# Design review: a minibinder against the protease Prp

A cysteine, near the start of a helix and close to a histidine-bearing loop, marks the binding site on ribosomal processing cysteine protease Prp from Mollicutes. Every structure here is computed, and every verdict on binding is a prediction rather than a measurement.

Target sequence: MIKIVIKYNDKNIEQFNISGHANAGPYGQDLVCAAITGIVSGALNALDINYRDKVRLEVLDNEVIIQALDLNDKHLQTMLNMLKIQIHTITTQYPKNTQFKEVS

Starting binder, 90 residues: SRRERDRRLLNFMKRVPRWMFSSFVANHADSIDPASMKELKAAFAEFQKGGAKEAREVIKLLRRIAPDSAEAKVLIAGLNYFISSYERAQ

The predicted pose of the binder on its target:
Amino acid sequence: MIKIVIKYNDKNIEQFNISGHANAGPYGQDLVCAAITGIVSGALNALDINYRDKVRLEVLDNEVIIQALDLNDKHLQTMLNMLKIQIHTITTQYPKNTQFKEVS
Amino acid sequence: SRRERDRRLLNFMKRVPRWMFSSFVANHADSIDPASMKELKAAFAEFQKGGAKEAREVIKLLRRIAPDSAEAKVLIAGLNYFISSYERAQ
């Protein structure tokens, strides 16, 4: 199961925690993992390139943590909201393999 | 120093493919034979210490060992993005 937890500070995204594995089964059933790793890897690259000093990126073997250090940067918040919607697009379609949770 | 700063940047640029590879290994542990998985892991370890040449070896092995894996194809895209960024910085 892939677990996504999005933590808010008031109306702003403060943090993503992405952990686990989809266990999508053998051959051609790894589409959920492929979609999530594609979305998240692209976002990590974009954040590292464009917002390095405004984010903390912890990329571990089984967990990715994306933390906003400047909650008042509107362009960063727009990018983080895009990431949320891209992930949610996938998790809505594949509820058996994913858990999507938003907390305050 | 400039060399230390460049090494720190390259280390981050390898963390994303490392996370993607860890996911791939976890999801394919039962579908890829142990010898092929050992070969992939060894090549990936060389990539973590090296650059574009080593990344290309991982890509070659992924295409041979897991040609039908959607996750492998996404990892290959990530490695190709690393290669382009690495060679641009040289």

The cysteine is the target's Cys33, and the histidine is His21. The binder's first helix lays Phe12, Val16, Trp19 and Met20 across a surface that includes the target's Thr37, Val40, Ser41, Leu44, Leu57, Val59 and Val64. Its fourth helix runs from the target's Asp30, past Ala34, to Asn45. All mutations are in the binder, and each design is made from and compared with the current lead, initially the starting binder.

## 1. Glu71→Leu

Glu71, in the fourth helix, rests against the target's Asp30 and hydrogen-bonds to it through the backbone. Glu71→Leu yields a binder predicted to be about equivalent to the current lead, and is not kept. Leucine trades Asp30 for the target's Cys33, Ala34 and Thr37, so nonpolar packing may offset the lost bond.

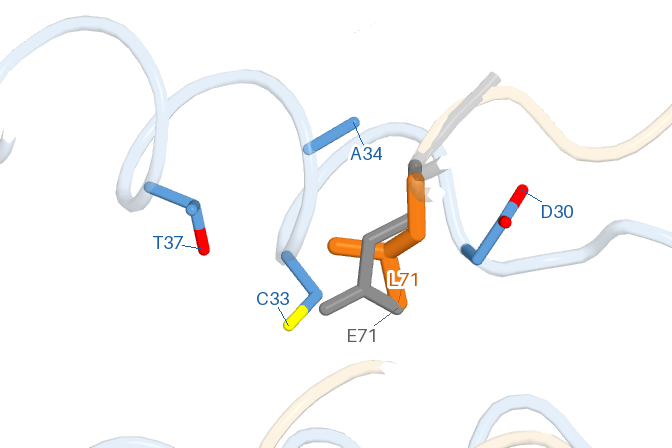
Glu71→Leu, with the old side chain gray, the new one orange, and target Asp30, Cys33, Ala34 and Thr37 blue. Here and below, any dashes link polar atoms that lie close in one sampled model; a bond that most other predictions lack is treated as absent in the text.

## 2. Leu9→Arg

Leu9, in the first helix, has no consistent contact with the target. Predicted binding after Leu9→Arg is greatly improved, and this design becomes the current lead. Arginine forms a salt bridge with the target's Asp48 and lies against Ile49. Its reach and positive charge probably outweigh any repulsion from the target's nearby Arg52.

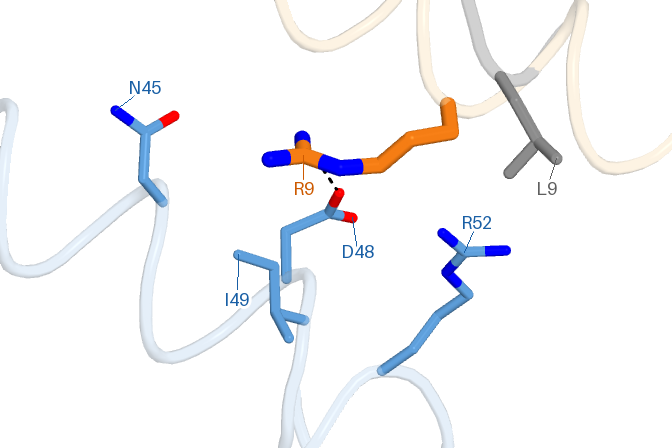
Leu9→Arg beside target Asn45, Asp48, Ile49 and Arg52.

## 3. Val16→Ile

Val16 sits against the target's Ser41 and Leu44. For Val16→Ile, computed binding is higher, and the mutation joins the current lead. Isoleucine touches the same residues, perhaps filling the space better with its extra carbon. Elsewhere, binder Arg8 gains a salt bridge to target Asp48, and binder Ser22 hydrogen-bonds to the backbone of target Asp61.

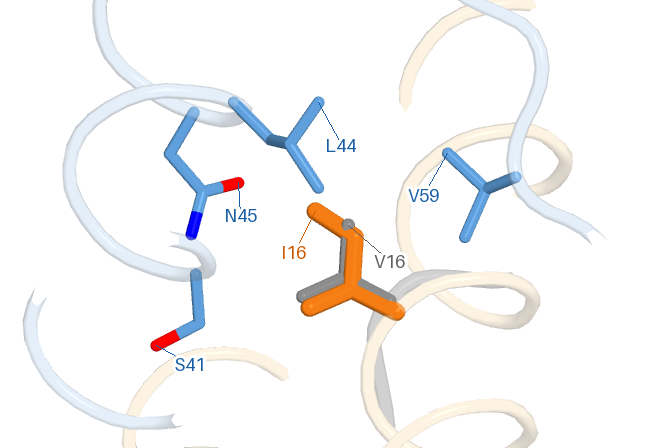
Val16→Ile among target Ser41, Leu44, Asn45 and Val59.

## 4. Asn27→Ser

Asn27 only grazes the target's His21, Ala22, Ala24 and Cys33. The Asn27→Ser variant, modelled with the target, seems no different as a binder and is set aside. Ser27 hydrogen-bonds to the target backbone at Ala22 and Ala24, but these bonds may merely replace ones made with water.

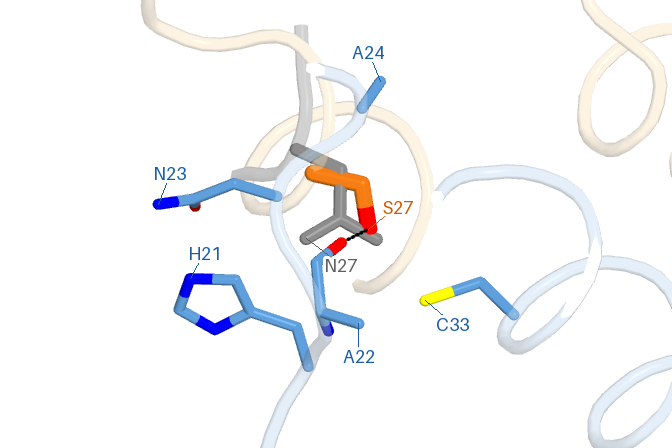
Asn27→Ser near the target's His21 to Ala24 loop and Cys33.

## 5. Glu71→Gly

In the current lead, Glu71 touches the target's Cys33 and makes its backbone bond to Asp30, despite their like charges. Glu71→Gly yields a looser predicted binder. The backbone bond survives, but the Cys33 contact goes, as do the links from binder Arg8 to target Asp48 and binder His28 to target Asp30. Lost packing and a more flexible helix plausibly outweigh the relief from repulsion.

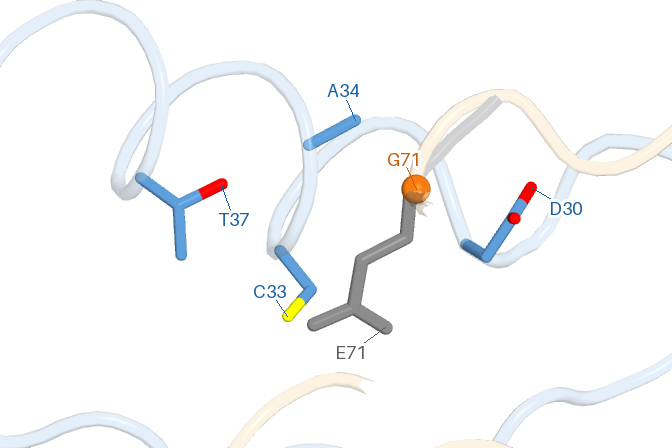
Glu71→Gly beside target Asp30, Cys33, Ala34 and Thr37.

## 6. Arg9→Val, Ile16→Gly and Tyr81→Ser

Arg9 engages the target's Asn45, Asp48 and Ile49, Ile16 covers its Ser41 and Leu44, and Tyr81 leans on its Asn45. Predicted binding after the three mutations is sharply reduced. The variant has no reliable placement on the target. Shrinking three contact residues probably removes too much interface, though their separate costs are unknown.

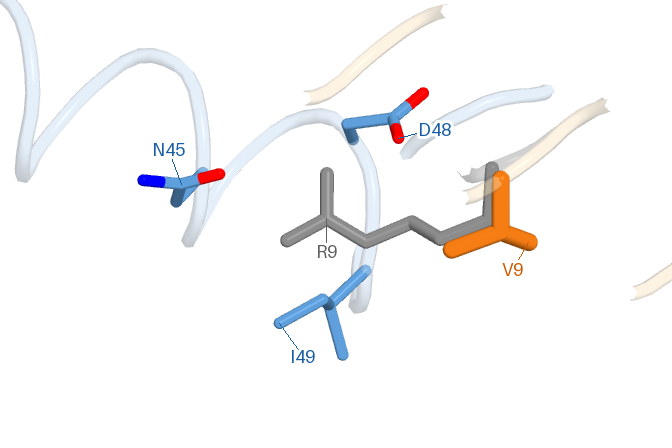
Arg9→Val, overlaid on the earlier design's pose, with target Asn45, Asp48 and Ile49.

## 7. Arg15→Pro

Arg15 lies against the target's Val59. For Arg15→Pro, expected binding is far lower. Proline still touches Val59, although binder Arg8 and His28 lose their polar links to the target. Lacking a backbone amide hydrogen, proline probably distorts the helix that carries much of the interface.

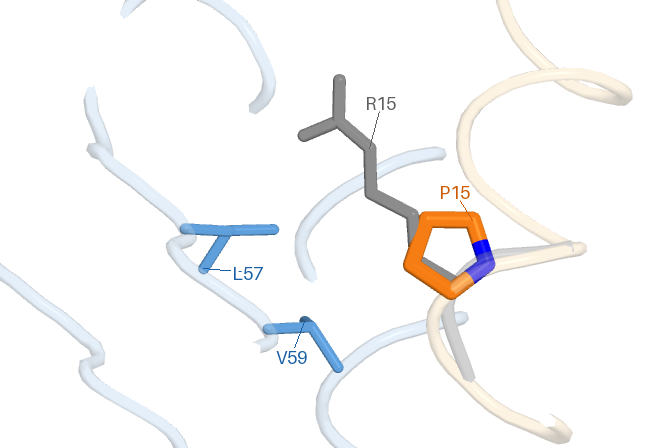
Arg15→Pro next to target Leu57 and Val59.

## 8. Arg8→Ala, Arg15→Lys and Asn27→Asp

Arg8 pairs with the target's Asp48 and touches its Arg52, Arg15 meets its Val59, and Asn27 skims its histidine loop. The modelled triple variant appears to be a weaker binder. Ala8 only brushes Arg52, Lys15 retains Val59, and Asp27 hydrogen-bonds to the backbone of target Asn23. The missing salt bridge is one possible cause, but no mutation is isolated.

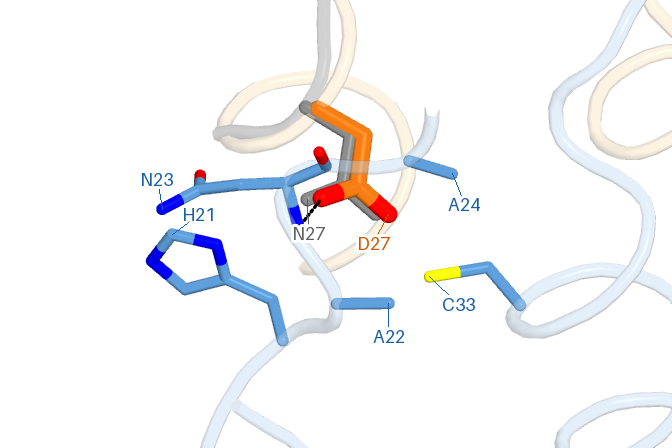
Asn27→Asp with target His21, Ala22, Asn23, Ala24 and Cys33.

## 9. Arg15→Gln, Arg18→Glu and Glu71→Val

Arg15 contacts target Val59, Arg18 forms a salt bridge with target Asp61, and Glu71 meets target Asp30 and Cys33. Together, the mutations yield a much looser binder in the prediction. Gln15 keeps its contact, Glu18 disengages, and Val71 touches target Cys33 and Ala34 without bonding to Asp30. Binder Arg8, Ser22 and His28 also lose polar links. Reversing the charge beside Asp61 may contribute, though its share cannot be separated.

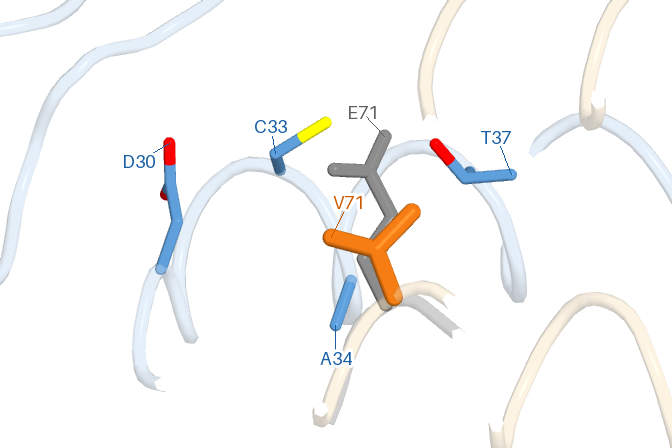
Glu71→Val near target Asp30, Cys33, Ala34 and Thr37.

## 10. Ile16→Tyr

Ile16 nestles against the target's Ser41 and Leu44. Computed binding after Ile16→Tyr is greatly reduced, and no dependable bound arrangement emerges. A space that accommodates valine or isoleucine is probably too small for a phenol ring.

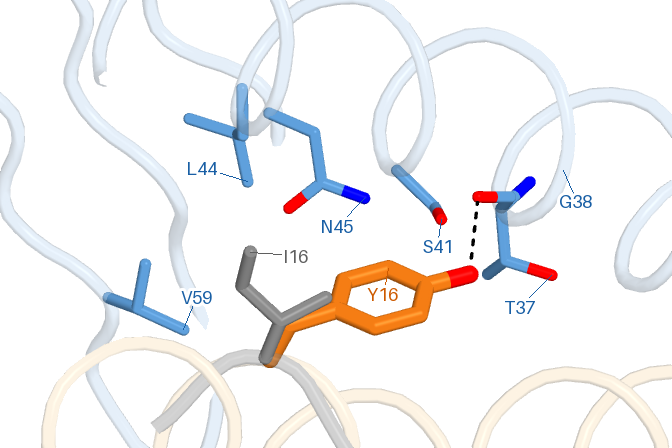
Ile16→Tyr among target Thr37, Gly38, Ser41, Leu44, Asn45 and Val59.

## 11. Trp19→Leu

Trp19 spans Thr37 and Val40 on the target's helix and Val59 and Val64 on its strands. For Trp19→Leu, predicted binding is far lower. Leucine reaches only the strand valines, while binder Met20 loses target Ser41 and binder Ser22 loses its bond to target Asp61. The broad indole ring seems to bridge a gap that leucine cannot.

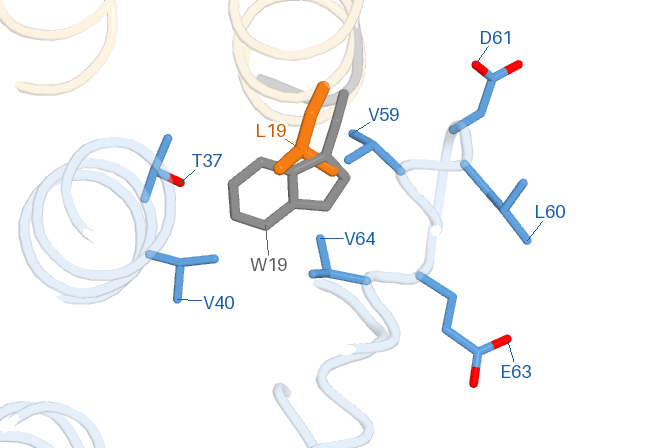
Trp19→Leu with target residues including Thr37, Val40, Val59 and Val64.

## 12. Ser23→Gln

Ser23 makes only glancing contact with the target's His21 and Thr37. The Ser23→Gln variant, modelled in the complex, is seemingly a weaker binder. Glutamine hydrogen-bonds to the backbone of target Gly20 and presses on Thr37, while binder Arg8 loses its salt bridge. Accommodating the longer side chain may shift the helix.

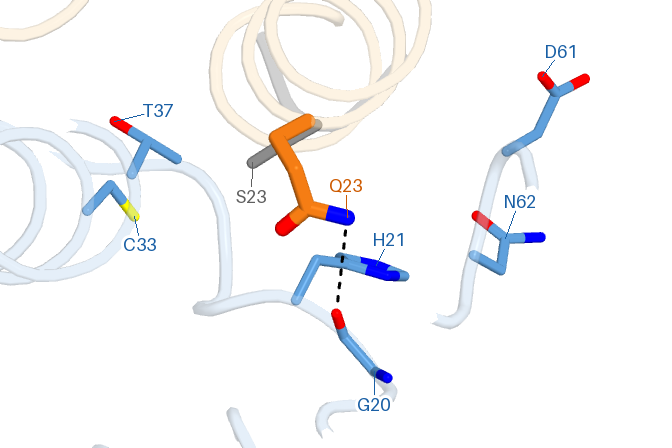
Ser23→Gln with target residues including Gly20, His21, Cys33 and Thr37.

## 13. Glu71→Lys

Glu71 touches the target's Cys33 and holds a negative charge near Asp30, its backbone's bonding partner. Glu71→Lys yields a binder expected to be looser. Lysine keeps the Cys33 contact but forms no salt bridge, and Asp30 loses its bonds to both this position and binder His28. The geometry around Asp30 may matter more than opposite charges.

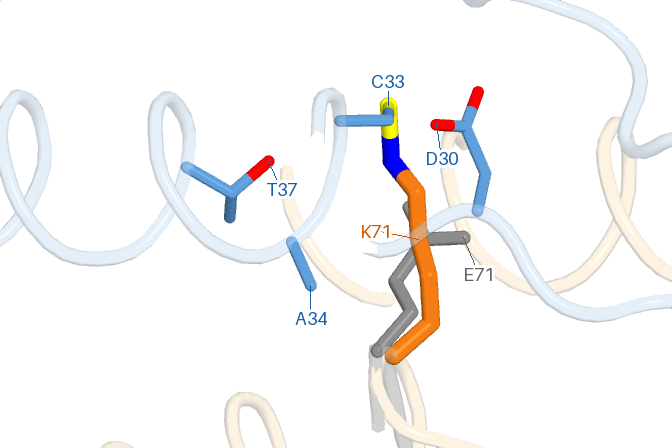
Glu71→Lys beside target Asp30, Cys33, Ala34 and Thr37.

## 14. Phe12→Val

Phe12 lies across the target's Asp48, Leu57 and Val59. Predicted binding after Phe12→Val is steeply reduced. Valine retains only Asp48, and neighboring binder residues Arg8 and Arg9 lose contacts too. The ring probably both buries the nonpolar strand residues and positions this end of the helix.

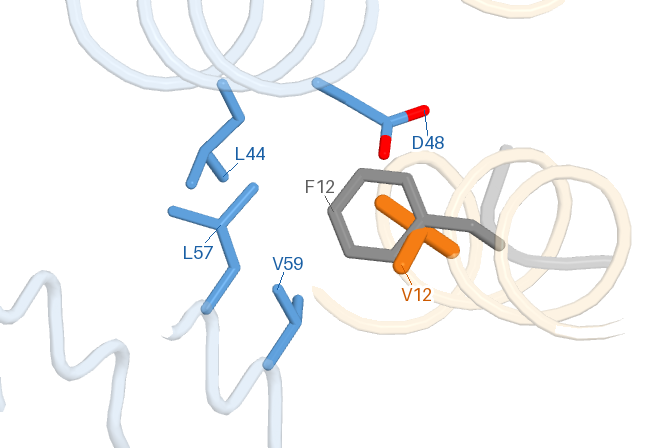
Phe12→Val against target Leu44, Asp48, Leu57 and Val59.

## 15. Arg8→Pro, Ile16→Val and Glu71→Gln

Arg8 pairs with target Asp48, Ile16 touches target Ser41 and Leu44, and Glu71 meets target Asp30 and Cys33. For this combination, computed binding is lower. Pro8 has no stable contact, Val16 keeps the same partners, and Gln71 adds target Ala34. Binder Arg9 loses its hydrogen bond and packing. Undoing the mutation from design 3 likely costs something, and proline may also disturb the helix.

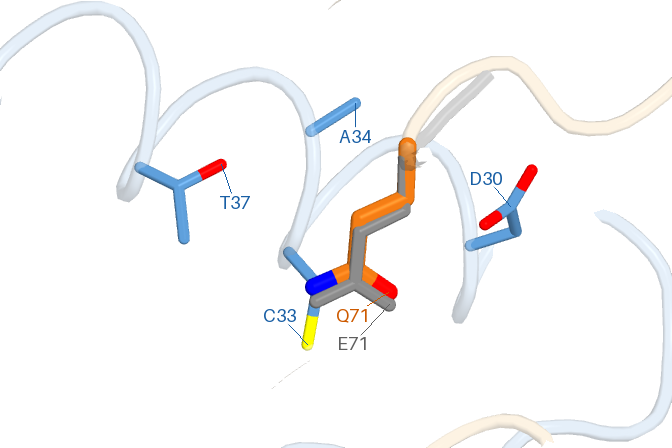
Glu71→Gln near target Asp30, Cys33, Ala34 and Thr37.

## 16. Asn27→Met

Asn27 sits just within reach of the target's histidine loop and Cys33. The modelled Asn27→Met variant appears to bind more weakly. Methionine settles against target Asp30 and Cys33, but binder His28 and Ser69 lose their hydrogen bonds to Asp30. The longer, nonpolar side chain may crowd that network.

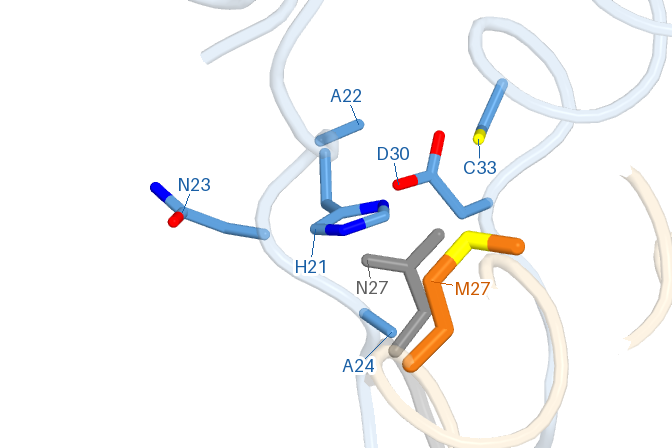
Asn27→Met with the target's His21 to Ala24 loop, Asp30 and Cys33.

## 17. Ser23→Tyr

Ser23 lightly brushes the target's His21 and Thr37. Ser23→Tyr yields a looser predicted binder. Tyrosine reaches target Ile2, Cys33 and Thr37 and bonds to the Gly20 backbone, yet binder Arg8, His28 and Ser69 lose polar links. As with glutamine, added bulk seems to win local contacts at the expense of others.

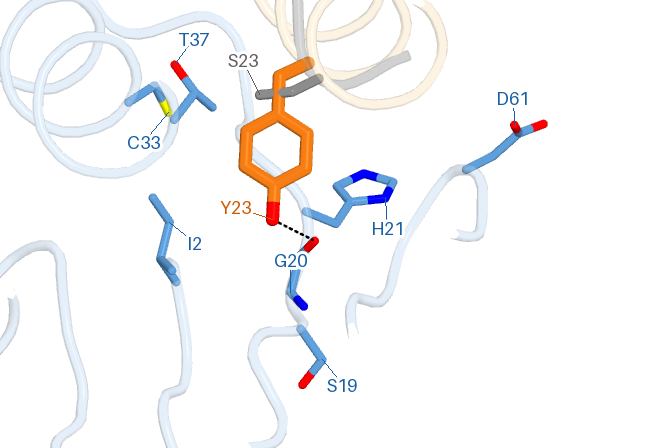
Ser23→Tyr with target residues including Ile2, Gly20, His21, Cys33 and Thr37.

## 18. Arg15→Lys, Ser23→Asn and Gly78→Glu

Arg15 rests on target Val59, Ser23 skims target His21 and Thr37, and Gly78 has no lasting contact. Predicted binding after the three mutations is improved, making this the current lead. Lys15 keeps Val59, binder Asn23 hydrogen-bonds to His21, and Glu78 hydrogen-bonds to target Asn45, although binder Met20 loses target Ser41. The new bonds plausibly explain the gain, but no single mutation can take the credit.

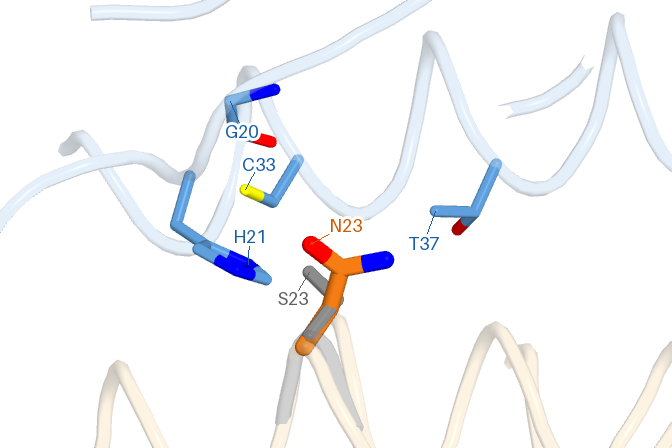
Ser23→Asn beside target Gly20, His21, Cys33 and Thr37.

## What this target wants

Design 18 is the best overall, with a confidently modelled interface and far better predicted binding than the start. It carries Leu9→Arg, Arg15→Lys, Val16→Ile, Ser23→Asn and Gly78→Glu.

Final sequence: SRRERDRRRLNFMKKIPRWMFSNFVANHADSIDPASMKELKAAFAEFQKGGAKEAREVIKLLRRIAPDSAEAKVLIAELNYFISSYERAQ

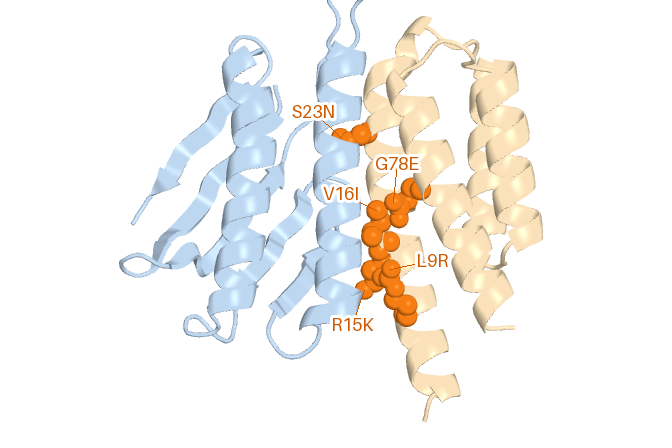
The final complex, with the target pale blue, the binder pale orange, and side chains that differ from the start as orange spheres.

The predictions favor an unbroken first helix with aromatic side chains at binder positions 12 and 19, covering the nonpolar surface around the target's Val59. Between them, position 16 suits a medium-sized branched residue, with isoleucine preferred to valine.

Around this core, they favor polar partners. Arginine at binder position 9, facing target Asp48, gives the largest predicted gain. Binder Asn23 facing target His21 and Glu78 facing target Asn45 are supported only as a set with Lys15. Binder Arg18 opposite target Asp61 and the hydrogen bonds around target Asp30 look worth preserving, on less direct evidence.

The predictions argue against shrinking either aromatic residue, and against proline at binder position 15, tyrosine at 16, glutamine or tyrosine at 23, methionine at 27, and glycine or lysine at 71. Extra contacts near the target's cysteine seem to offer little when they displace polar links already in place.